# Designing a minibinder against a Desulfocapsaceae universal stress protein

The site on this universal stress protein from Desulfocapsaceae poses a mixed chemical problem. A helix and an adjacent strand present nonpolar side chains among acidic and basic ones, so a binder has to cover greasy surface without stranding charges or backbone polar groups.

Target sequence: MKNIKRVLIGVDLSDYSKETIESALTLTKGVEREFLILNVINVQDIEATPLEKSEVPKEDNVEKYITTTRVARLLKIEQMLEEYFPANRDKIKIIFRVGNPYKKILETVEEENVDLVVIASKGRSNLIGTLHGSTAENVFRHSPVPVLCVRRGATARPETADRNR

Starting 74-residue minibinder: EEWPFPLRVDNKEEKKEVEKMKKKTRKEVKEKGITDEKSLRKIILKKVAKFMLKHPSDIIIDLSEYLKELKKLQ

Predicted complex (target, then binder):
Amino acid sequence: MKNIKRVLIGVDLSDYSKETIESALTLTKGVEREFLILNVINVQDIEATPLEKSEVPKEDNVEKYITTTRVARLLKIEQMLEEYFPANRDKIKIIFRVGNPYKKILETVEEENVDLVVIASKGRSNLIGTLHGSTAENVFRHSPVPVLCVRRGATARPETADRNR
Amino acid sequence: EEWPFPLRVDNKEEKKEVEKMKKKTRKEVKEKGITDEKSLRKIILKKVAKFMLKHPSDIIIDLSEYLKELKKLQ
Repeated sequence: MKNIKRVLIGVDLSDYSKETIESALTLTKGVEREFLILNVINVQDIEATPLEKSEVPKEDNVEKYITTTRVARLLKIEQMLEEYFPANRDKIKIIFRVGNPYKKILETVEEENVDLVVIASKGRSNLIGTLHGSTAENVFRHSPVPVLCVRRGATARPETADRNR
Repeated sequence: EEWPFPLRVDNKEEKKEVEKMKKKTRKEVKEKGITDEKSLRKIILKKVAKFMLKHPSDIIIDLSEYLKELKKLQ
């Protein structure tokens, strides 16, 4: 991992997102770097989480869902950065994409000349018995650059698979 | 190619709208005499959010570079 100037951080605003950002900032400390937080609005979440039946016209509702969701996520990310990472805020850009998470991660790597990808090993997946979620696995398989997978507690304490919060 | 303003957009209409937003934001900050970082960031974020509500296209947001530019208006 030579010449790592630009780090992409995949953030899905799950319980793992704060630790993923923290790990990226901590493990790459000591060199001036630029950080890109990428949030992908997953098209499958749009299909799998139908709004109430009264919210109907699909084309306009999809665009409205995308635009309102991104604003909500932007505000949540900015609040998290201000509260937990104020010293790093000026090195961080935020990118929103719509589509398949792993494909958009890989596209962003190419488009933004990313040198390192940092993602959580699990996200919003319910696959308890797997080591990695499908996004992490596909990024590993296809990334043209190094991938750092963050497991819960990697920077501060050992990960426990069944710890309650 | 460079990231001087908080939004990167690809199409010509959106680029024009971003440039209008940049100019309008600079004027507002100067007229109101807003100088503290927290207030400047809040103003920029509000304008970015307003743009994002109208445009479903992919977006890159960099508040820091523009915030530095706005502070120079003091």

All structures and effects here are computational: prediction, not an assay, decides each outcome. Every step changes the binder and is compared with the template, the best design so far.

Initially, the binder's second helix lies against the target's Val71, Leu74, Leu75 and Glu78. The following loop hydrogen-bonds to the target's Arg70, and binder residues 59 to 61 pair as a strand with the target's Ile94 to Phe96.

## The second helix and surrounding positions

Step 1 combines Arg8Pro and Arg41Ser, which are predicted to impair binding severely. In the template, these arginines form salt bridges with the target's Glu112 and Glu78, respectively. Neither replacement carries a charge, and the variant has no reliable pose. Lost charge pairing is a plausible cause, though the two changes cannot be separated.

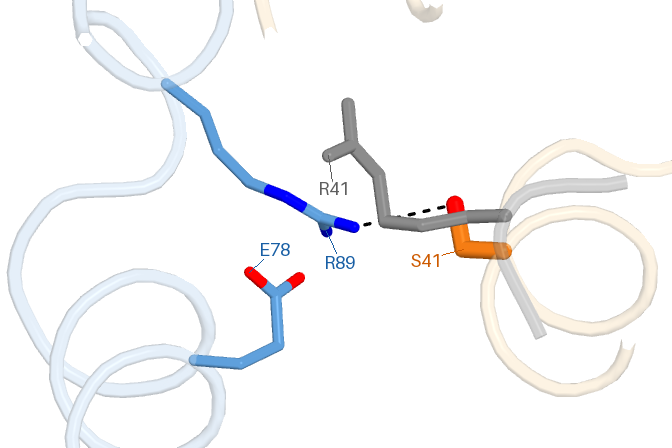
Arg41Ser beside the target's Glu78 and Arg89, with the old side chain gray, the new one orange and target residues blue. In every panel, a dashed line is a polar contact in that particular model; the description keeps to bonds found in a majority of the models.

In step 2, the Lys22Phe and Leu53Ala mutations boost predicted affinity and enter the template. Leu53 rests on the target's Thr68 and Val71, whereas alanine only grazes Thr67 and Val71. Position 22 has no lasting target contact either way. Binder Ala49 also loses its packing on the target's Val71, and binder Asp62 its salt bridge to Lys93, so the contacts do not explain the gain.

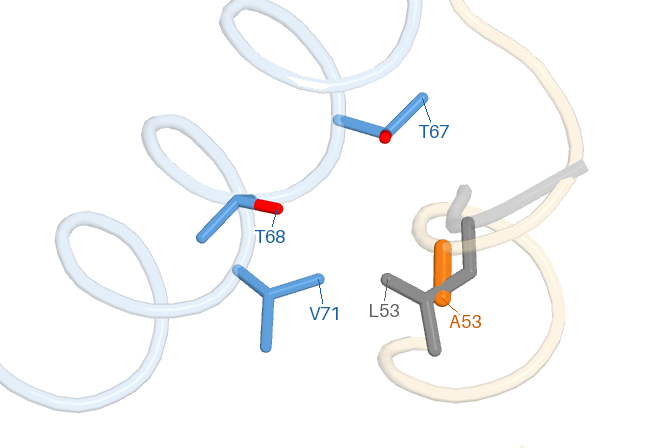
Leu53Ala near the target's Thr67, Thr68 and Val71.

For step 3, Glu1Ile with Glu17Asp, the computed call is better, and both are carried forward. Neither position touches the target consistently before or after, so any benefit is presumably indirect.

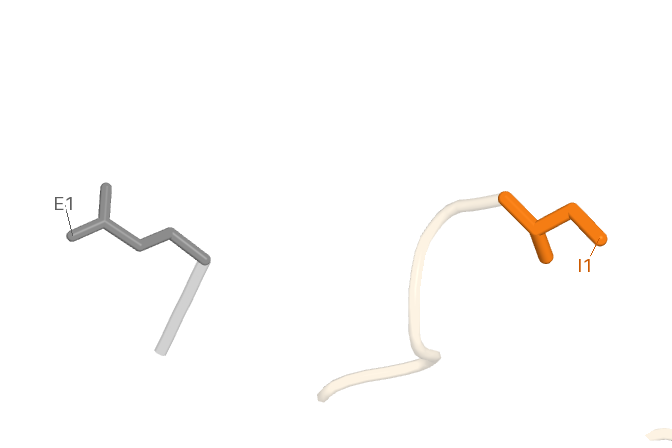
Glu1Ile, with the old binder laid onto the new pose and no target residue close enough to draw.

Step 4 introduces Pro56Ile, Asp62Asn and Leu63Lys, which greatly weaken predicted binding. In the template, Pro56 lies on the target's Glu63 and Thr67 and hydrogen-bonds through its backbone to Arg70. Binder Asp62 and Leu63 touch the target's Lys93 and Glu78, respectively. No dependable pose emerges; a looser loop or altered charge could be responsible.

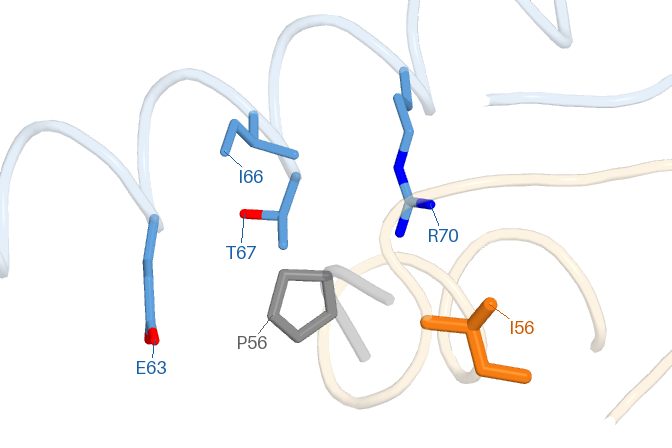
Pro56Ile laid onto the earlier pose, near the target's Glu63, Ile66, Thr67 and Arg70.

In step 5, the Arg41Lys, Ala53Asn and Ile61Gly mutations badly compromise predicted affinity, leaving the pose uncertain. Lysine keeps the charge of Arg41 near the target's Arg89, and Ala53 has little contact to lose. Ile61, however, pairs with the backbone of the target's Ile94 and leans on Phe96. Glycine removes that side chain and favors strands poorly, making it a likely but unproven culprit.

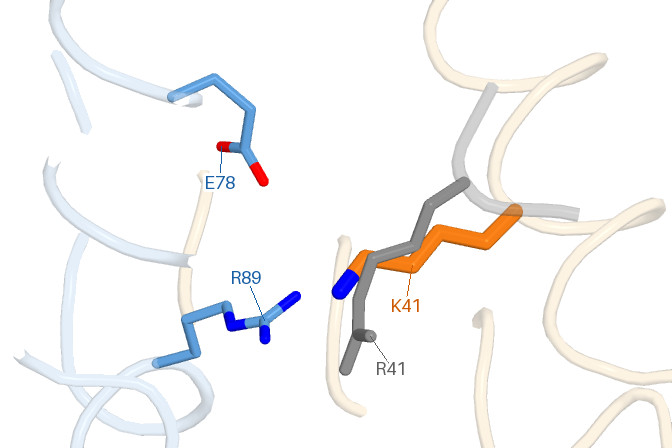
Arg41Lys laid onto the earlier pose, beside the target's Glu78 and Arg89.

For step 6, Lys38Asp, Leu45Val and Met52Leu, the predicted call is better, and all three join the template. Lys38 only brushes the target's Glu82, whereas aspartate forms a salt bridge with Arg89. Val45 keeps contact with the target's Glu78 but gives up Leu74 and Leu75. Leu52 preserves methionine's packing on the target's Arg70, Leu74 and Phe96, and its backbone hydrogen bond to Arg70.

Elsewhere, binder Val48 now meets the target's Leu74, and binder Arg41 regains its salt bridge to Glu78. Better charge pairing may underlie the gain, but no change is tested alone.

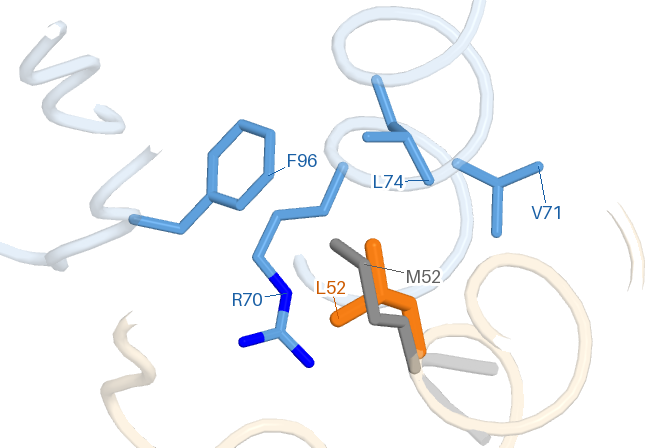
Met52Leu among the target's Arg70, Val71, Leu74 and Phe96.

## The paired strand and outlying positions

Step 7 brings Glu2Asn, Ile59Pro and Glu65Ala, which are predicted to impair binding greatly. Only position 59 is in steady contact, with isoleucine packing on the target's Phe96 and hydrogen-bonding to its backbone. Proline, which lacks an amide hydrogen, loses that pairing and only skims the strand. Binder Asp58 also switches its salt bridge from the target's Arg97 to Arg70.

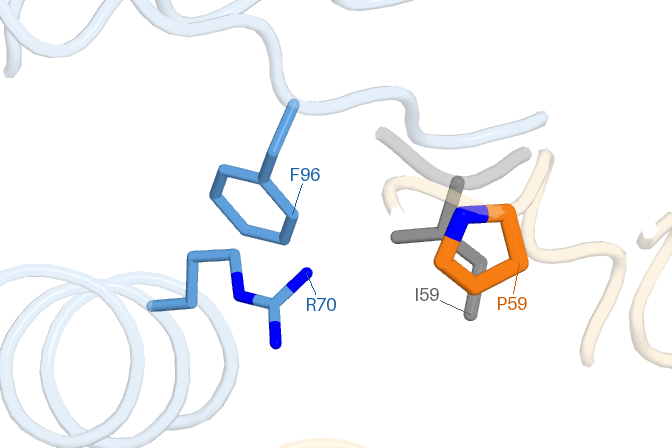
Ile59Pro beside the target's Arg70 and Phe96.

In step 8, the Glu14Ala and Ile59Pro mutations sharply reduce predicted affinity, and the binder cannot be placed reliably. Glu14 has no persistent target contact, so suspicion again falls on disrupted strand pairing.

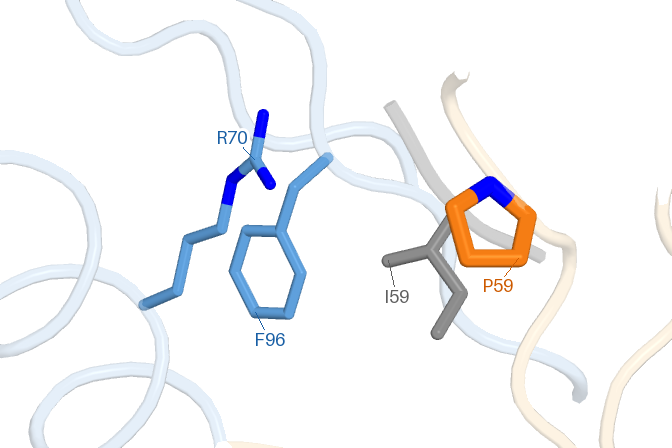
Ile59Pro with the target's Arg70 and Phe96.

For step 9, Glu19Lys with Lys68Glu, the computed call is no real difference, and the template is retained. Neither position engages the target before or after, which probably explains why these charge reversals are tolerated.

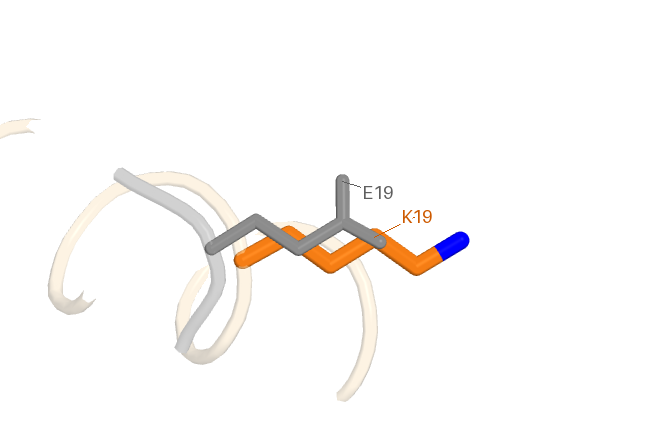
Glu19Lys, with no target residue near enough to draw.

Step 10 pairs Ser57Glu with Ile59Pro, and modelled binding is much weaker, with no trustworthy pose. Ser57 bonds to the target's Arg70 through its backbone, which glutamate could in principle still do. Proline, by contrast, cannot donate a backbone hydrogen bond to the target's strand.

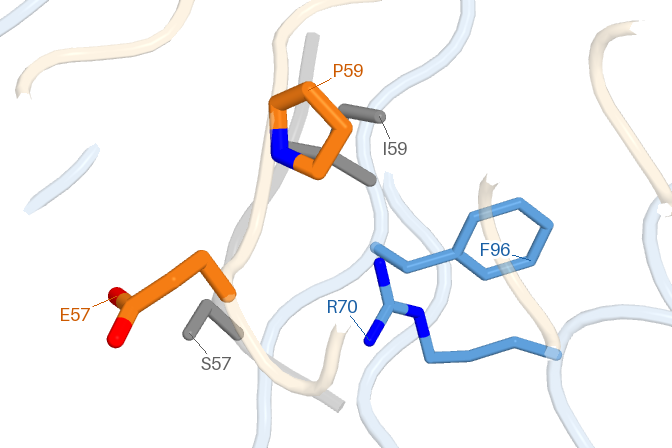
Ile59Pro and Ser57Glu near the target's Arg70 and Phe96.

In step 11, the Ile59Pro and Tyr66Met mutations heavily compromise predicted affinity. Position 66 stays off the interface, while Pro59 loses the target's Phe96 and only grazes Ile94 and Ile95. Binder Leu52 also leaves Phe96, and binder Pro56 leaves the target's Glu63 and Ile66. New contacts from binder Trp3 evidently do not compensate.

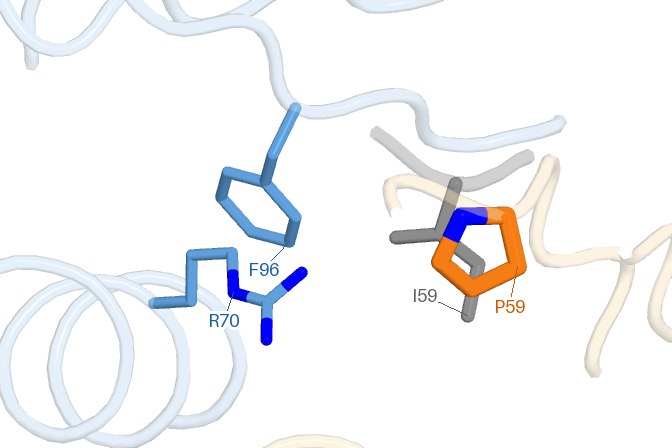
Ile59Pro alongside the target's Arg70 and Phe96.

## The loop around the target's Arg70 and its neighbors

For step 12, Val48Leu with His55Ile, the predicted call is far worse. Ile55 retains the backbone hydrogen bond to the target's Arg70, but Leu48, although larger than valine, hardly touches Leu74. Binder Leu52 loses the target's Phe96, and binder Pro56 loses Ile66 and Thr67. Despite some new contacts elsewhere, the helix and loop appear less well seated.

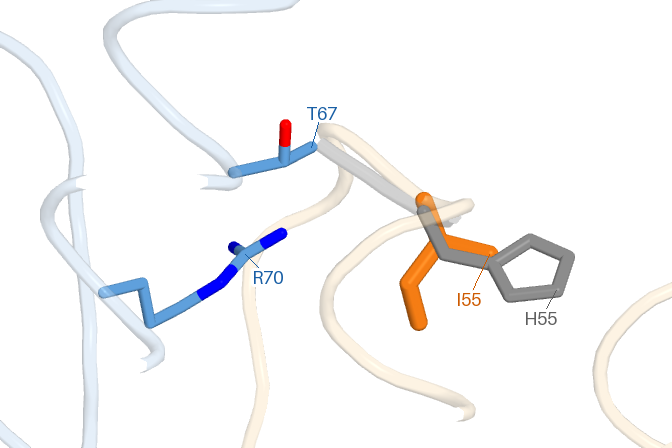
His55Ile near the target's Thr67 and Arg70.

Step 13 applies Val48Ala and Pro56Glu, which are predicted to impair binding. Alanine scarcely reaches the target's Leu74. Glu56 gives up proline's packing on the target's Ile66 and Thr67 and puts a negative charge beside Glu63, suggesting repulsion. Binder Ile59 also loses its packing on the target's Phe96.

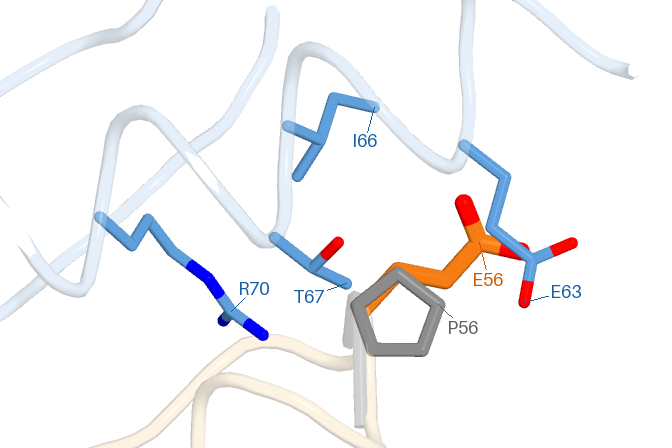
Pro56Glu among the target's Glu63, Ile66, Thr67 and Arg70.

In step 14, the Glu13Lys, Arg26Met and Ile59Pro mutations greatly lower predicted affinity. Positions 13 and 26 make no steady target contact. Pro59 again loses the pairing with the target's Phe96, and binder Pro56 lifts off Glu63, Ile66 and Thr67. Ile59Pro is never tested alone, but a large loss with each different set of partners strongly implicates it.

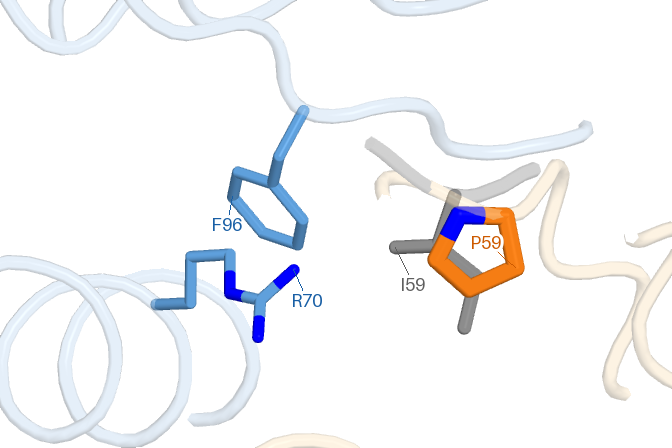
Ile59Pro next to the target's Arg70 and Phe96.

For step 15, Asp38Asn, Leu52Tyr and Pro56Phe, the computed call is far worse, and the pose is unresolved. Asparagine lacks the charge that pairs Asp38 with the target's Arg89. The aromatic rings may also be too bulky where Leu52 meets the target's Leu74 and Phe96 and where Pro56 meets its helix.

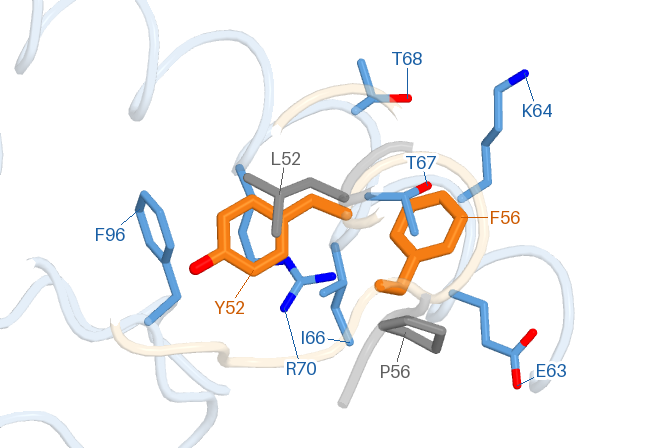
Leu52Tyr and Pro56Phe laid onto the earlier pose, near the target's Glu63, Ile66, Thr67, Arg70 and Phe96.

Step 16 combines Leu52Glu and Ser57Trp, which are expected to impair binding severely. No convincing pose forms. Glutamate would put a charge against the target's nonpolar Leu74 and Phe96, while tryptophan might crowd the loop where serine's backbone binds Arg70.

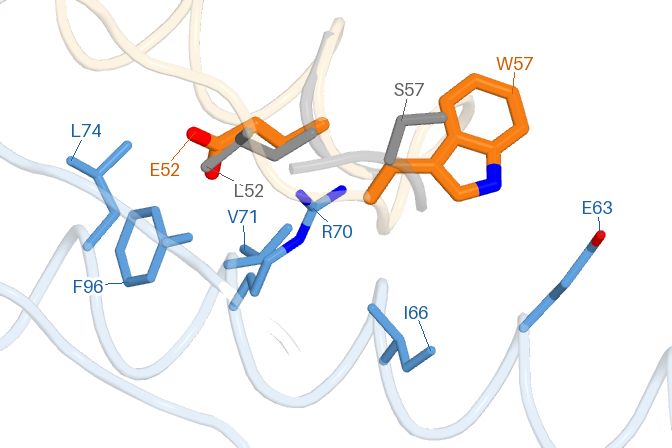
Leu52Glu and Ser57Trp laid onto the earlier pose, near the target's Arg70, Val71, Leu74 and Phe96.

## The strand and its flanking helices

In step 17, the Ala49Ser, Ile59Tyr and Ser64Ile mutations sharply compromise predicted affinity and give no reliable pose. Ala49 has only marginal contact with the target's Val71 and Leu74. Tyrosine may fit poorly where Ile59 meets the target's Phe96. Ser64 hydrogen-bonds to the backbone of the target's Arg89, and isoleucine has no polar side-chain group to offer there.

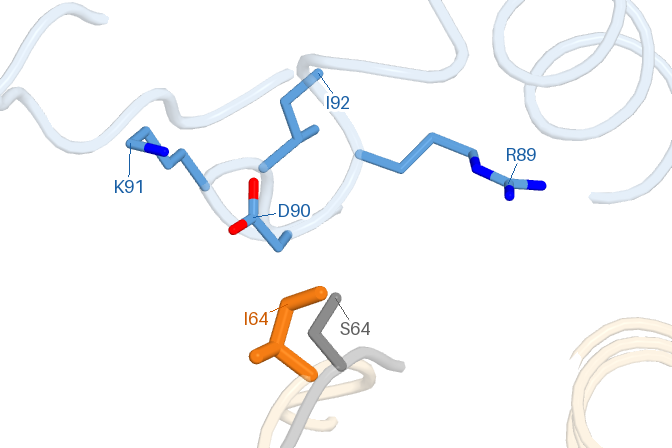
Ser64Ile laid onto the earlier pose, beside the target's Arg89, Asp90, Lys91 and Ile92.

For step 18, Leu52Glu, Ile59Thr and Asp62Glu, the predicted call is far worse, again without a settled pose. Glu62 keeps the charge that aspartate holds beside the target's Lys93. The other changes make the side chains covering the target's Phe96 more polar, which is the likelier problem.

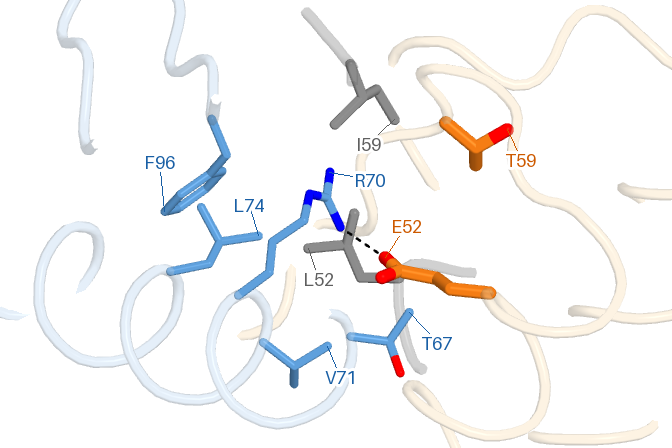
Leu52Glu and Ile59Thr near the target's Arg70, Val71, Leu74 and Phe96.

Step 19 introduces Val45Leu and His55Asn, which are predicted to impair binding. Leucine recovers contact with the target's Leu74 and Leu75, and Asn55 keeps the backbone bond to Arg70, but binder Arg41 loses its salt bridge to Glu78. That loss may outweigh the added packing. Leu45 coexists with this bridge in the starting design, however, so leucine does not necessarily exclude it.

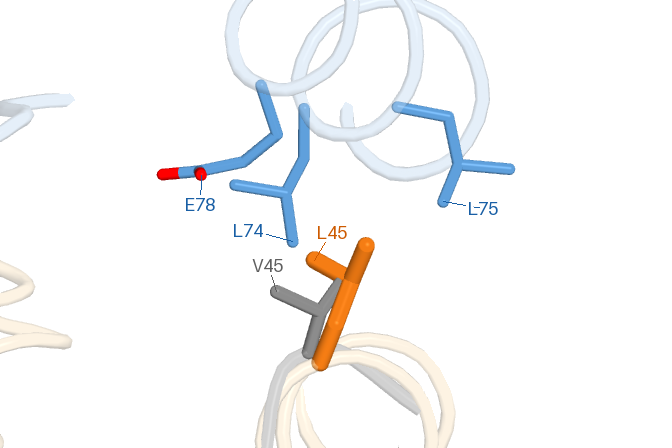
Val45Leu against the target's Leu74, Leu75 and Glu78.

## The resulting interface

The best design is the template from step 6, carrying Glu1Ile, Glu17Asp, Lys22Phe, Lys38Asp, Leu45Val, Met52Leu and Leu53Ala. It is predicted to bind far better than the starting design, and its interface is modelled with confidence.

Final sequence: IEWPFPLRVDNKEEKKDVEKMFKKTRKEVKEKGITDEDSLRKIIVKKVAKFLAKHPSDIIIDLSEYLKELKKLQ

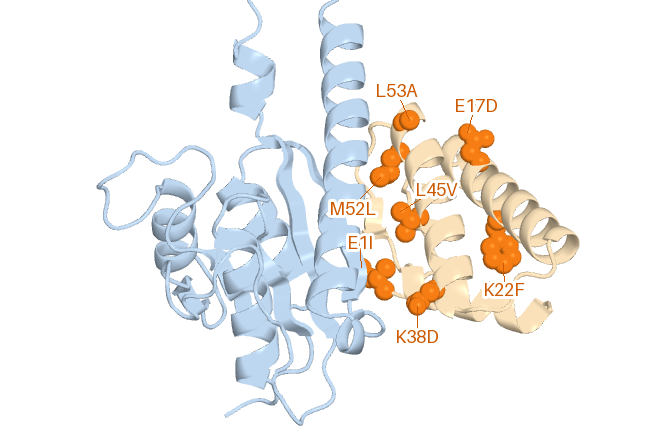
The final complex, with the target pale blue, the binder pale orange and side chains that differ from the start shown as orange spheres.

The predictions favor a binder strand that pairs with the target's Ile94 and Phe96, with isoleucines at binder positions 59 and 61. Around the target's Leu74 and Phe96, they favor moderate aliphatic side chains, namely binder Val48 and Leu52. The loop between helix and strand is best represented by Pro56 on the target's helix, with backbone hydrogen bonds to the target's Arg70 from binder residues 52, 55 and 57.

At the margins, the favored design pairs binder Arg8, Asp38, Arg41 and Asp58 with the target's Glu112, Arg89, Glu78 and Arg97, respectively. Binder Ser64 adds a small polar group against the backbone of the target's Arg89.

Because changes are always made in groups, these preferences remain inferences. The predictions argue most consistently against proline at binder position 59. They also disfavor variants with glycine at 61, acidic or aromatic residues at 52, or a replacement for Pro56. Extra bulk on the second helix is not itself a predicted advantage, since the favored design has the smaller Val45 and Ala53.